# Mutating a minibinder against an Acinetobacter DUF4259 protein

Target, a DUF4259 domain-containing protein from Acinetobacter: MGAWSHEPFGNDDAADWVYELENAQDDAVLAKVFESAIENKDEYLEADDASVIVAAVEVVAKLLGKGTQEDAYTAQIDEWVNTVNIEPSPELLEKARTALDLVLGGDSELNELWAETEYYDDWRANIAALKTALAK

Starting binder, 75 residues: SLAEKIEQIRMLPTVFWIEITSLERRVVRKTEKAAKEGGEEKTEEVFEEEMAIFEVQFSKKLASFMAKLEAILAQ

Here is the predicted structure of the unmutated complex.
């Protein structure tokens, strides 16, 4: 049972997406998320899609040993990360950074909705931490 | 801790609001697009389809909200 928060795995969209990753043997699931976001960059980014992007970026951060969330809700992902032993390529990192910038963009529903809450600064801080984790 | 439990209780309705608001806005966006690109009959068809999806998704998210609230209160 997932907990709802401003953290990467604090929503049901992220929690449901975990099932797409659990049987993966490589990073193709992650790359597809970022590539889809980039391909659709001129379209309005709906909140459920943005939530999956943030979750995928957290997984990339965990692969680098720089995850921002570790609790009961990330246990399955943490196990997967330790099992697959993947090092993200520079290309995957660039795609992740580009997709994450779209989440903060002017046509991001997730950004718009969090901006109406008292937790916007907390949410923005999580996104900033993810950007830092992806930096070399 | 009590502070952590209080924060969980405050955050849960906020995330629920975000998720439900996104579902509602999707119905509006799809219906408005149909109105701009099609006639009244097409707009009504799209609205009915999107409302059916909304009702299912709303029920699922409400059930999830209630389950999470119960888990927090049981701590």
């Amino acid at each position: 049972m997932g907990a709802w928060s401003h953290e990467p795995f604090g929503n049901d969209d992220a929690a449901d997406w975990v099932y797409e990753l659990e049987n993966a043997q490589d990073d193709a699931v992650l790359a597809k998320v970022f590539e889809s976001a980039i391909e659709n960059k001129d379209e309005y980014l709906e909140a459920d899609d943005a939530s999956v992007i943030v979750a995928a970026v957290e997984v990339v951060a965990k692969l680098l040993g720089k995850g921002t969330q570790e609790d009961a809700y990330t246990a399955q992902i943490d196990e997967w990360v330790n099992t697959v032993n993947i090092e993200p390529s520079p290309e995957l990192l660039e795609k992740a950074r580009t997709a994450l910038d779209l989440v903060l963009g002017g046509d991001s529903e997730l950004n718009e909705l969090w901006a109406e809450t008292e937790y916007y600064d907390d949410w923005r801080a999580n996104i900033a931490a993810l950007k830092t984790a992806l930096a070399k | 801790s009590l502070a952590e439990k209080i924060e969980q209780i405050r955050m849960l309705p906020t995330v629920f609001w975000i998720e439900i608001t996104s579902l509602e806005r999707r119905v509006v966006r799809k219906t408005e697009k149909a109105a701009k690109e099609g006639g009244e009959e097409k707009t009504e068809e799209v609205f009915e389809e999107e409302m059916a999806i909304f009702e299912v998704q709303f029920s699922k998210k409400l059930a999830s909200f209630m389950a999470k609230l119960e888990a927090i209160l049981a701590q």

The target site combined an N-terminal loop around Trp4, a largely hydrophobic patch around Leu113, Trp114 and Tyr119, and acidic residues including Asp12, Asp13, Glu46 and Glu109. The binder met it with two helices.

All structures and effects described here were computed, and none was confirmed by experiment. Each variant was made from, and compared with, the parent sequence, meaning the best design up to that point.

## 1. M11L/R29W

On the binder's first helix, Met11 lay against target Ser5, His6, Trp114 and Tyr119, while Arg29 touched target Tyr44 and formed salt bridges with Glu46 and Glu109. Predicted binding was essentially unchanged, and the parent sequence stayed. Leu11 kept all but the Trp114 contact, whereas Trp29 found no lasting partner. The contacts did not explain why losing the salt bridges cost so little.

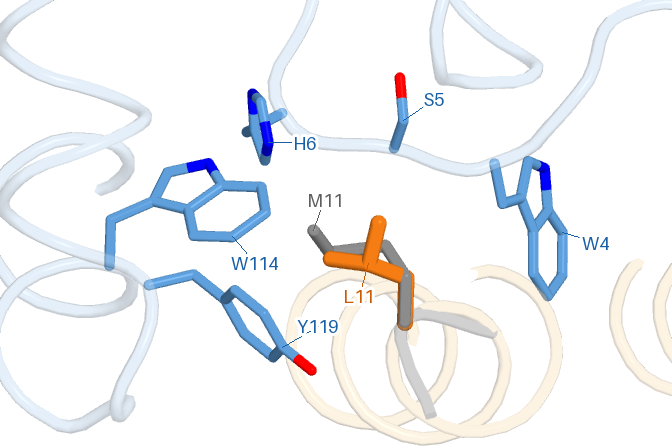
M11L beside target Ser5, His6, Trp114 and Tyr119, with the old side chain gray, the new one orange and target residues blue. Throughout, dashed lines are the polar contacts of just the one model drawn; only those that persist from model to model count as bonds in the text.

## 2. V15I/R29K

Binder Val15 sat against target Trp4, Ser5 and Trp114, and Arg29 bridged target Glu46 and Glu109. The modelled interaction got weaker. Ile15 kept the same neighbors, but Lys29 reached only Glu46. Crowding by isoleucine or lysine's shorter reach could have been responsible.

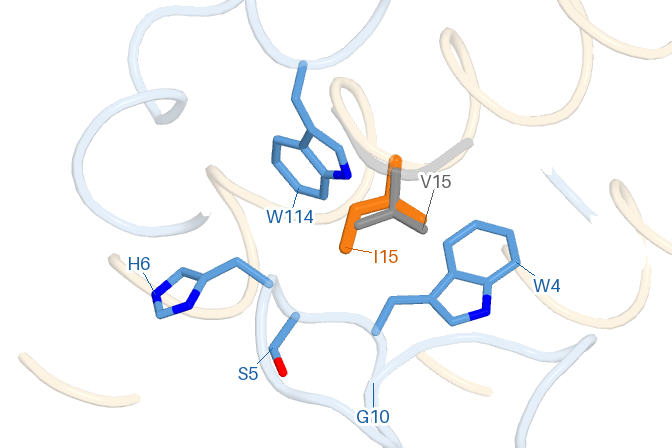
V15I beside target Trp4, Ser5 and Trp114.

## 3. L12K

Binder Leu12 rested against target Trp4. Lysine here was predicted to impair binding. It still touched the ring and added a hydrogen bond to the target's Gly2 backbone, which probably did not repay the cost of placing a charge in a hydrophobic contact.

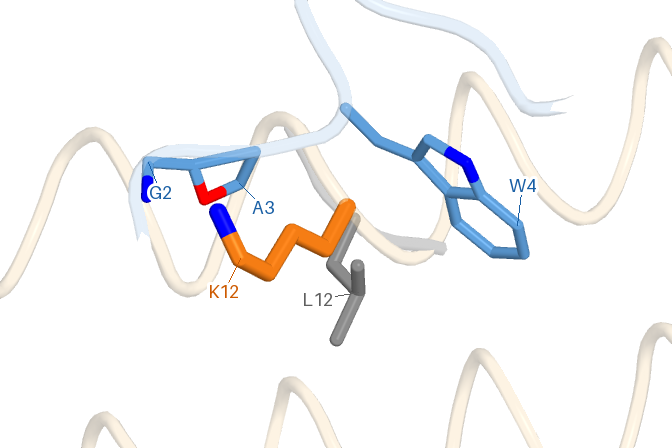
L12K beside target Gly2, Ala3 and Trp4.

## 4. S22A/K68R

Binder Ser22 hydrogen-bonded to target Glu109. On the second helix, Lys68 ran along target Met1 to Trp4 and paired with Asp12. The mutations were computed to be neutral together and were not kept. Ala22 only grazed the target, and Arg68 lay against target Trp4 and Tyr73 without the salt bridge. A new bridge from binder Lys60 to target Asp16 may have compensated.

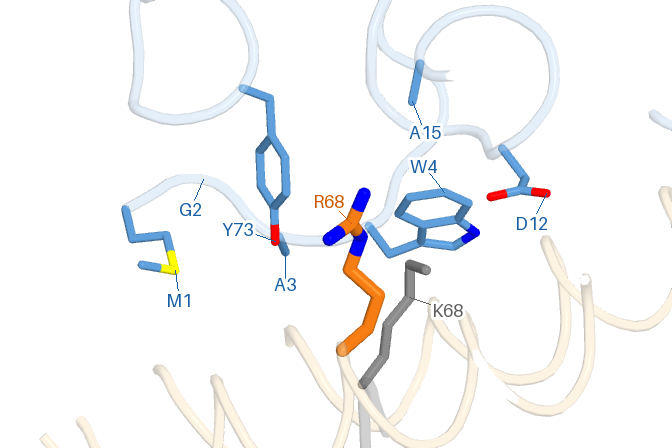
K68R beside target Trp4, Asp12 and Tyr73.

## 5. S22A/K61R

Binder Ser22 bonded to target Glu109, while Lys61, on the second helix, scarcely reached target Trp4 and Asp13. This variant was predicted to improve binding and became the parent sequence. Arg61 lay against target Asp12 and formed a salt bridge with Asp13. Ala22 gave up the hydrogen bond, and binder Arg25 settled against Glu109. Arginine's broad charged group plausibly suited the aspartates, although neither mutation was tested alone.

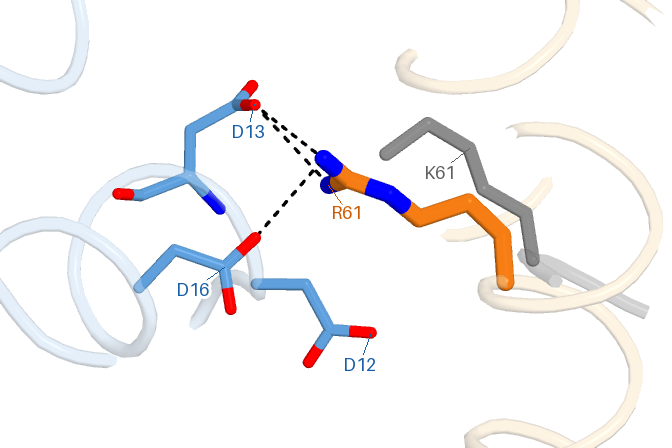
K61R beside target Asp12, Asp13 and Asp16.

## 6. R25H/R29N

Both binder arginines contacted target Tyr44, and between them they bridged Glu46, Glu109 and Glu112. Replacing them was computed to be unfavorable. His25 hydrogen-bonded to target Glu109, and Asn29 made no stable contact. Shorter, largely neutral side chains probably matched this acidic patch less well.

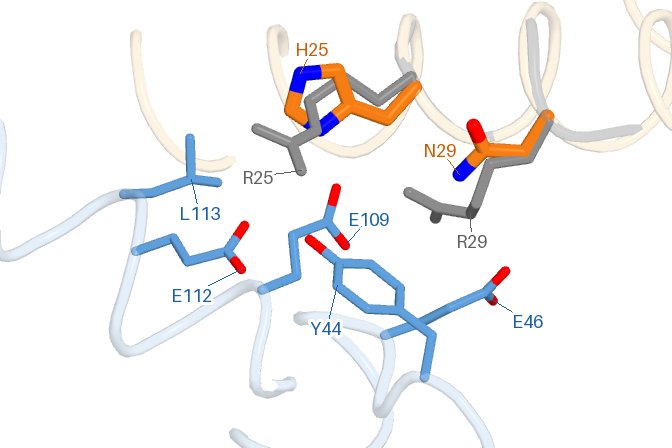
R25H/R29N beside target Tyr44, Glu46, Glu109 and Glu112.

## 7. A22I

Binder Ala22 lightly brushed target Ala47, Glu109 and Leu113. With isoleucine, the modelled interaction got much weaker. Ile22 pressed against Ala47 and Leu113, while hydrogen bonds from binder Glu19 to the target's Asp12 backbone and from binder Arg25 to target Tyr44 disappeared. The extra bulk may have displaced the helix.

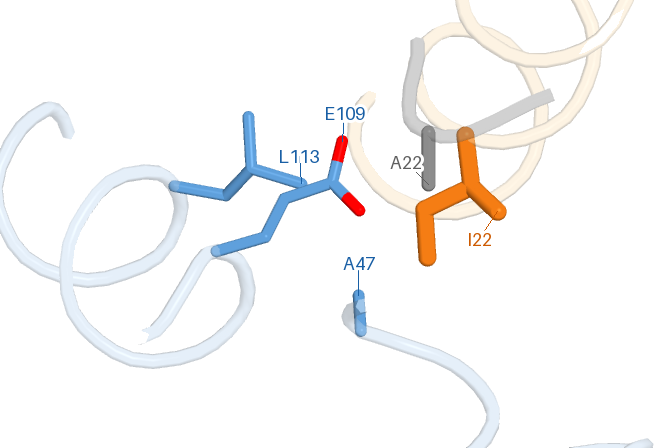
A22I beside target Ala47, Glu109 and Leu113.

## 8. I18G

Binder Ile18 nestled against target Leu113, Trp114 and Thr117. Glycine was predicted to impair binding severely. The variant could not be placed reliably on the target, so its contacts were unknown. Glycine likely both removed hydrophobic packing and destabilized the helix.

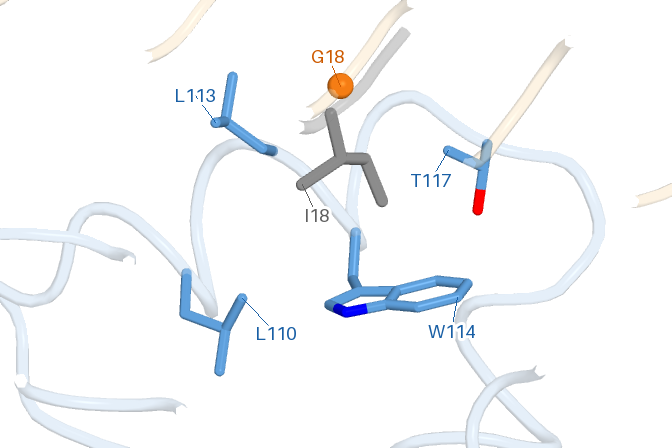
I18G overlaid on the parent sequence's pose, beside target Leu113, Trp114 and Thr117.

## 9. R26K

Binder Arg26 formed salt bridges with target Glu46 and Asp48. Lysine left predicted binding about level and was not adopted. Both bridges survived, suggesting that either positive side chain could serve here.

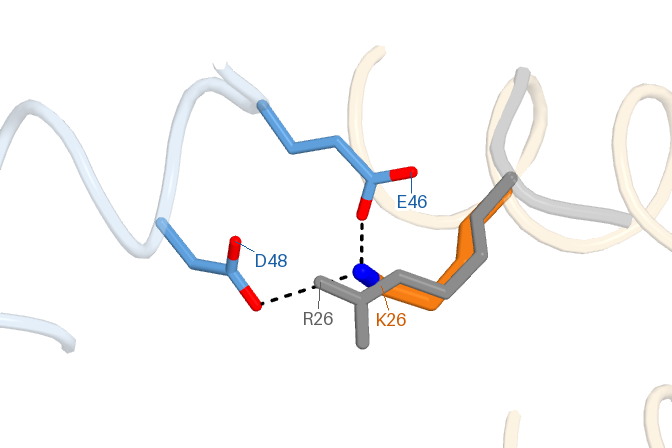
R26K beside target Glu46 and Asp48.

## 10. R29Y

Binder Arg29 touched target Tyr44 and paired with Glu46 and Glu109. Tyrosine was computed to be unfavorable. It held no persistent contact, so the lost salt bridges were a plausible cause. However, tryptophan had lost them without a net penalty alongside M11L, a difference the contacts left unexplained.

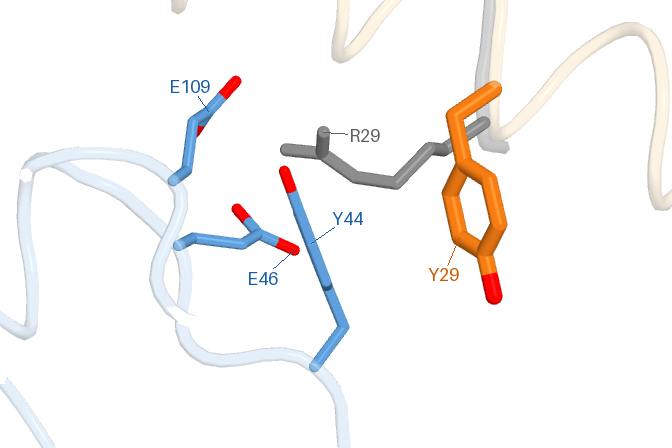
R29Y beside target Tyr44, Glu46 and Glu109.

## 11. M11Q

Binder Met11 sat among target Ser5, His6, Trp114 and Tyr119. The modelled interaction hardly changed, and methionine stayed. Gln11 lost Trp114 but hydrogen-bonded to the backbone and side chain of His6, apparently trading hydrophobic contact for polar bonds of similar value.

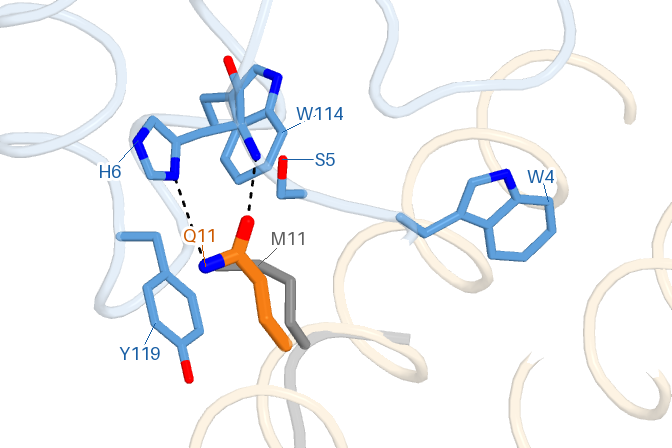
M11Q beside target Ser5, His6, Trp114 and Tyr119.

## 12. A22K

Binder Ala22 made only glancing contact with target Ala47, Glu109 and Leu113. Lysine was computed to be strongly unfavorable. It gained a salt bridge to target Asp13 and a hydrogen bond to Ser51, but binder Arg10, Val15 and Glu19 lost their respective links to target Glu118, Trp114 and the Asp12 backbone. As with isoleucine, fitting a larger residue seemed to disturb the wider interface.

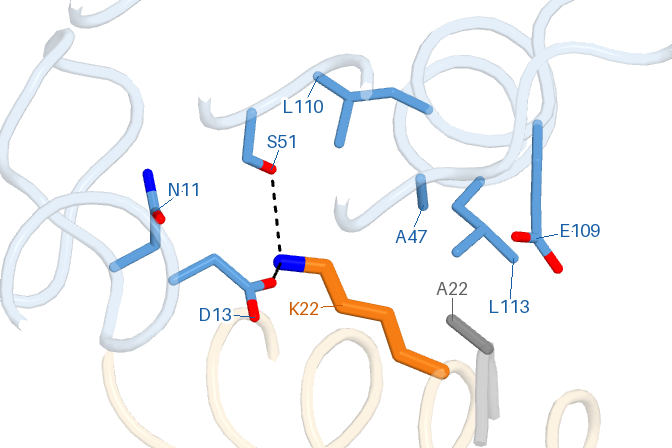
A22K beside target Asp13, Ala47 and Ser51.

## 13. I18M/S64L

Binder Ile18 contacted target Leu113, Trp114 and Thr117, and binder Ser64 hydrogen-bonded to target Asp12. The pair was predicted to impair binding greatly. Met18 kept the same partners, but Leu64 lost the bond, and binder Trp17 came away from target Leu113, Glu116 and Thr117. Altered packing at 18 or a nonpolar group beside the aspartate could have contributed.

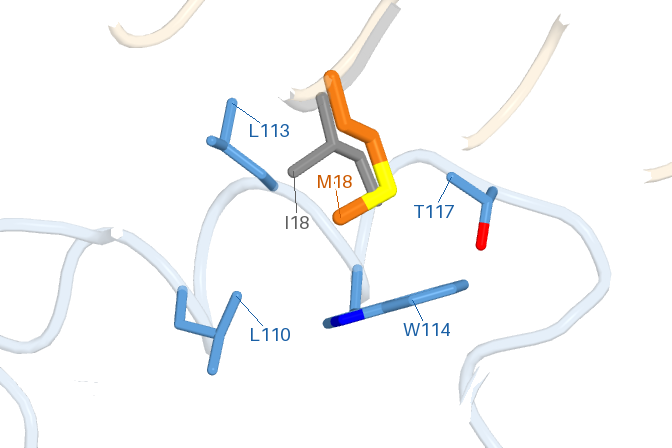
I18M beside target Leu113, Trp114 and Thr117.

## 14. K68H

Binder Lys68 now touched target Ala3 and Trp4 and paired with Asp12. The modelled interaction got stronger, making this variant the parent sequence. His68 lay against target Trp4 and Tyr73 and hydrogen-bonded to the tyrosine, while binder Gln8 and Ile72 gained contact with target Ala3. A compact polar ring may have suited these aromatics, which arginine had earlier reached without that bond.

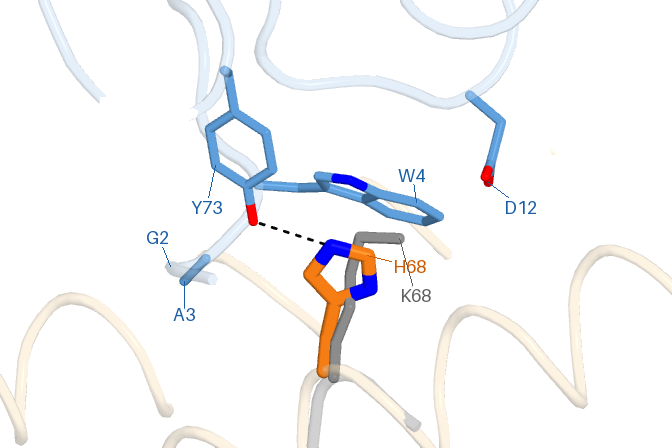
K68H beside target Ala3, Trp4, Asp12 and Tyr73.

## 15. A74S

Ala74, near the binder's C-terminus, had no regular partner on the target. Serine made no appreciable difference to predicted binding and was not kept. It too stayed clear of the target, which probably explained the result.

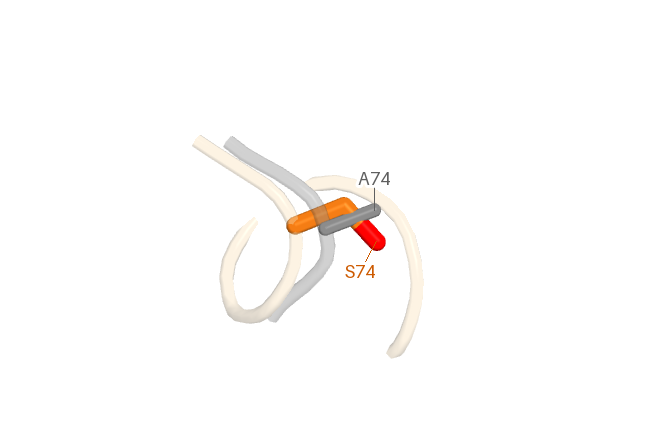
A74S, with no target residue near enough to show.

## 16. I18V/K30R

Binder Ile18 lay against target Leu113 and Trp114, while binder Lys30 had no lasting contact. The variant was computed to be neutral and was set aside. Val18 preserved both hydrophobic contacts. Arg30 bridged to target Glu46 as binder Arg26 lost its salt bridges, suggesting an exchange with no net gain.

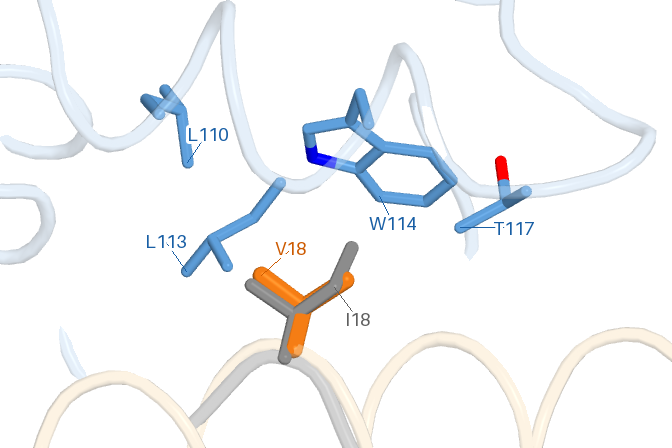
I18V beside target Leu113 and Trp114.

## 17. E7F/M11W

Binder Glu7 and Met11 both touched target Tyr119, with Met11 also meeting target Ser5, His6 and Trp114. These mutations were predicted to impair binding. Phe7 lost the tyrosine, Trp11 additionally reached target Asp122, and binder Ile72 left target Ala3. Either the lost contacts or tryptophan's bulk may have mattered.

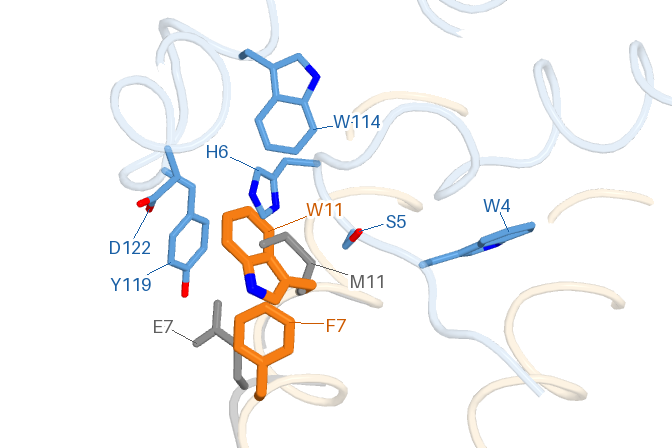
E7F/M11W beside target His6, Trp114, Tyr119 and Asp122.

## 18. L2E/I18V

Binder Leu2 lay outside the interface, and Ile18 met target Leu113 and Trp114. The modelled interaction stayed about as strong, so the parent sequence was retained. Glu2 found no partner and Val18 kept both, although binder Arg26 lost its bridge to target Asp48. Valine again appeared large enough for this patch.

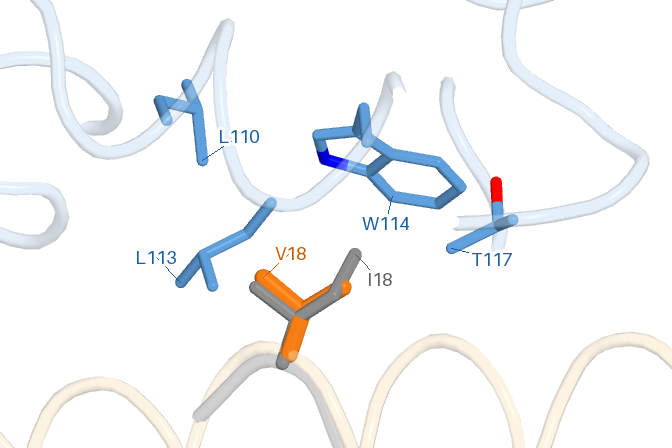
I18V beside target Leu110, Leu113, Trp114 and Thr117.

## 19. R29V/R61Q

Binder Arg29 paired with target Glu46 and Glu109, and binder Arg61 with target Asp13. Changing both was computed to be highly unfavorable. Val29 lost stable contact, Gln61 only skimmed target Trp4 and Asp12, and binder Glu19 lost its bond to the Asp12 backbone. Removing positive charge from two acidic patches at once was the likely cause.

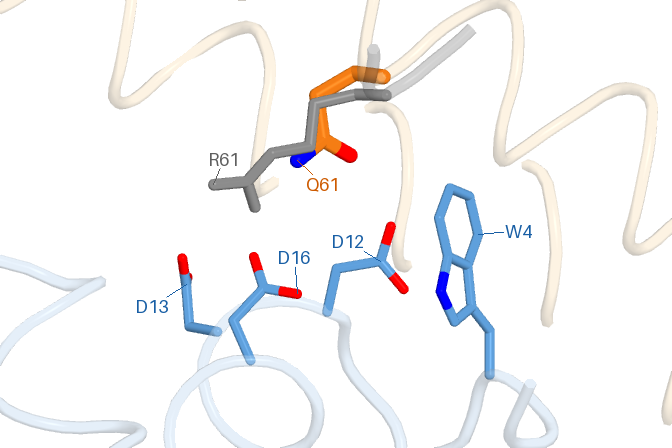
R61Q beside target Trp4, Asp12, Asp13 and Asp16.

## The final design and what this target wants

The best design carried S22A/K61R/K68H and was predicted to bind better than the start, with a confidently modelled interface.

Final sequence: SLAEKIEQIRMLPTVFWIEITALERRVVRKTEKAAKEGGEEKTEEVFEEEMAIFEVQFSKRLASFMAHLEAILAQ

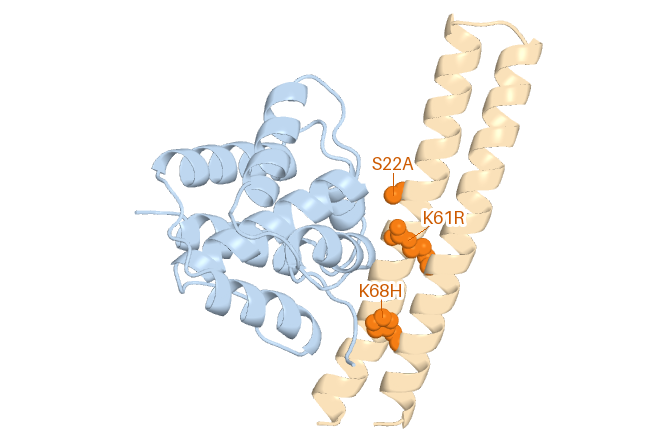
The final complex, with the target pale blue, the binder pale orange and the S22A/K61R/K68H side chains as orange spheres.

The predictions favored a hydrophobic face on the binder's first helix, with Leu12 and Val15 against target Trp4, and Trp17 and Ile18 on the patch around target Leu113. Binder position 18 appeared to accept valine, and position 11 accepted glutamine. Position 22 needed to stay small.

Around this core, the predictions favored positive binder residues facing the target's acids: arginine at 25, 29 and 61, and arginine or lysine at 26. Support for 25 and 61 came only from paired mutations. On the second helix, the best design kept Ser64 bonded to target Asp12 and placed His68 against target Trp4 and Tyr73.

The predictions argued against glycine at binder position 18, lysine at 12, bulk at 22 and stripping away the arginines. New local contacts did not help when they came at the expense of the surrounding interface.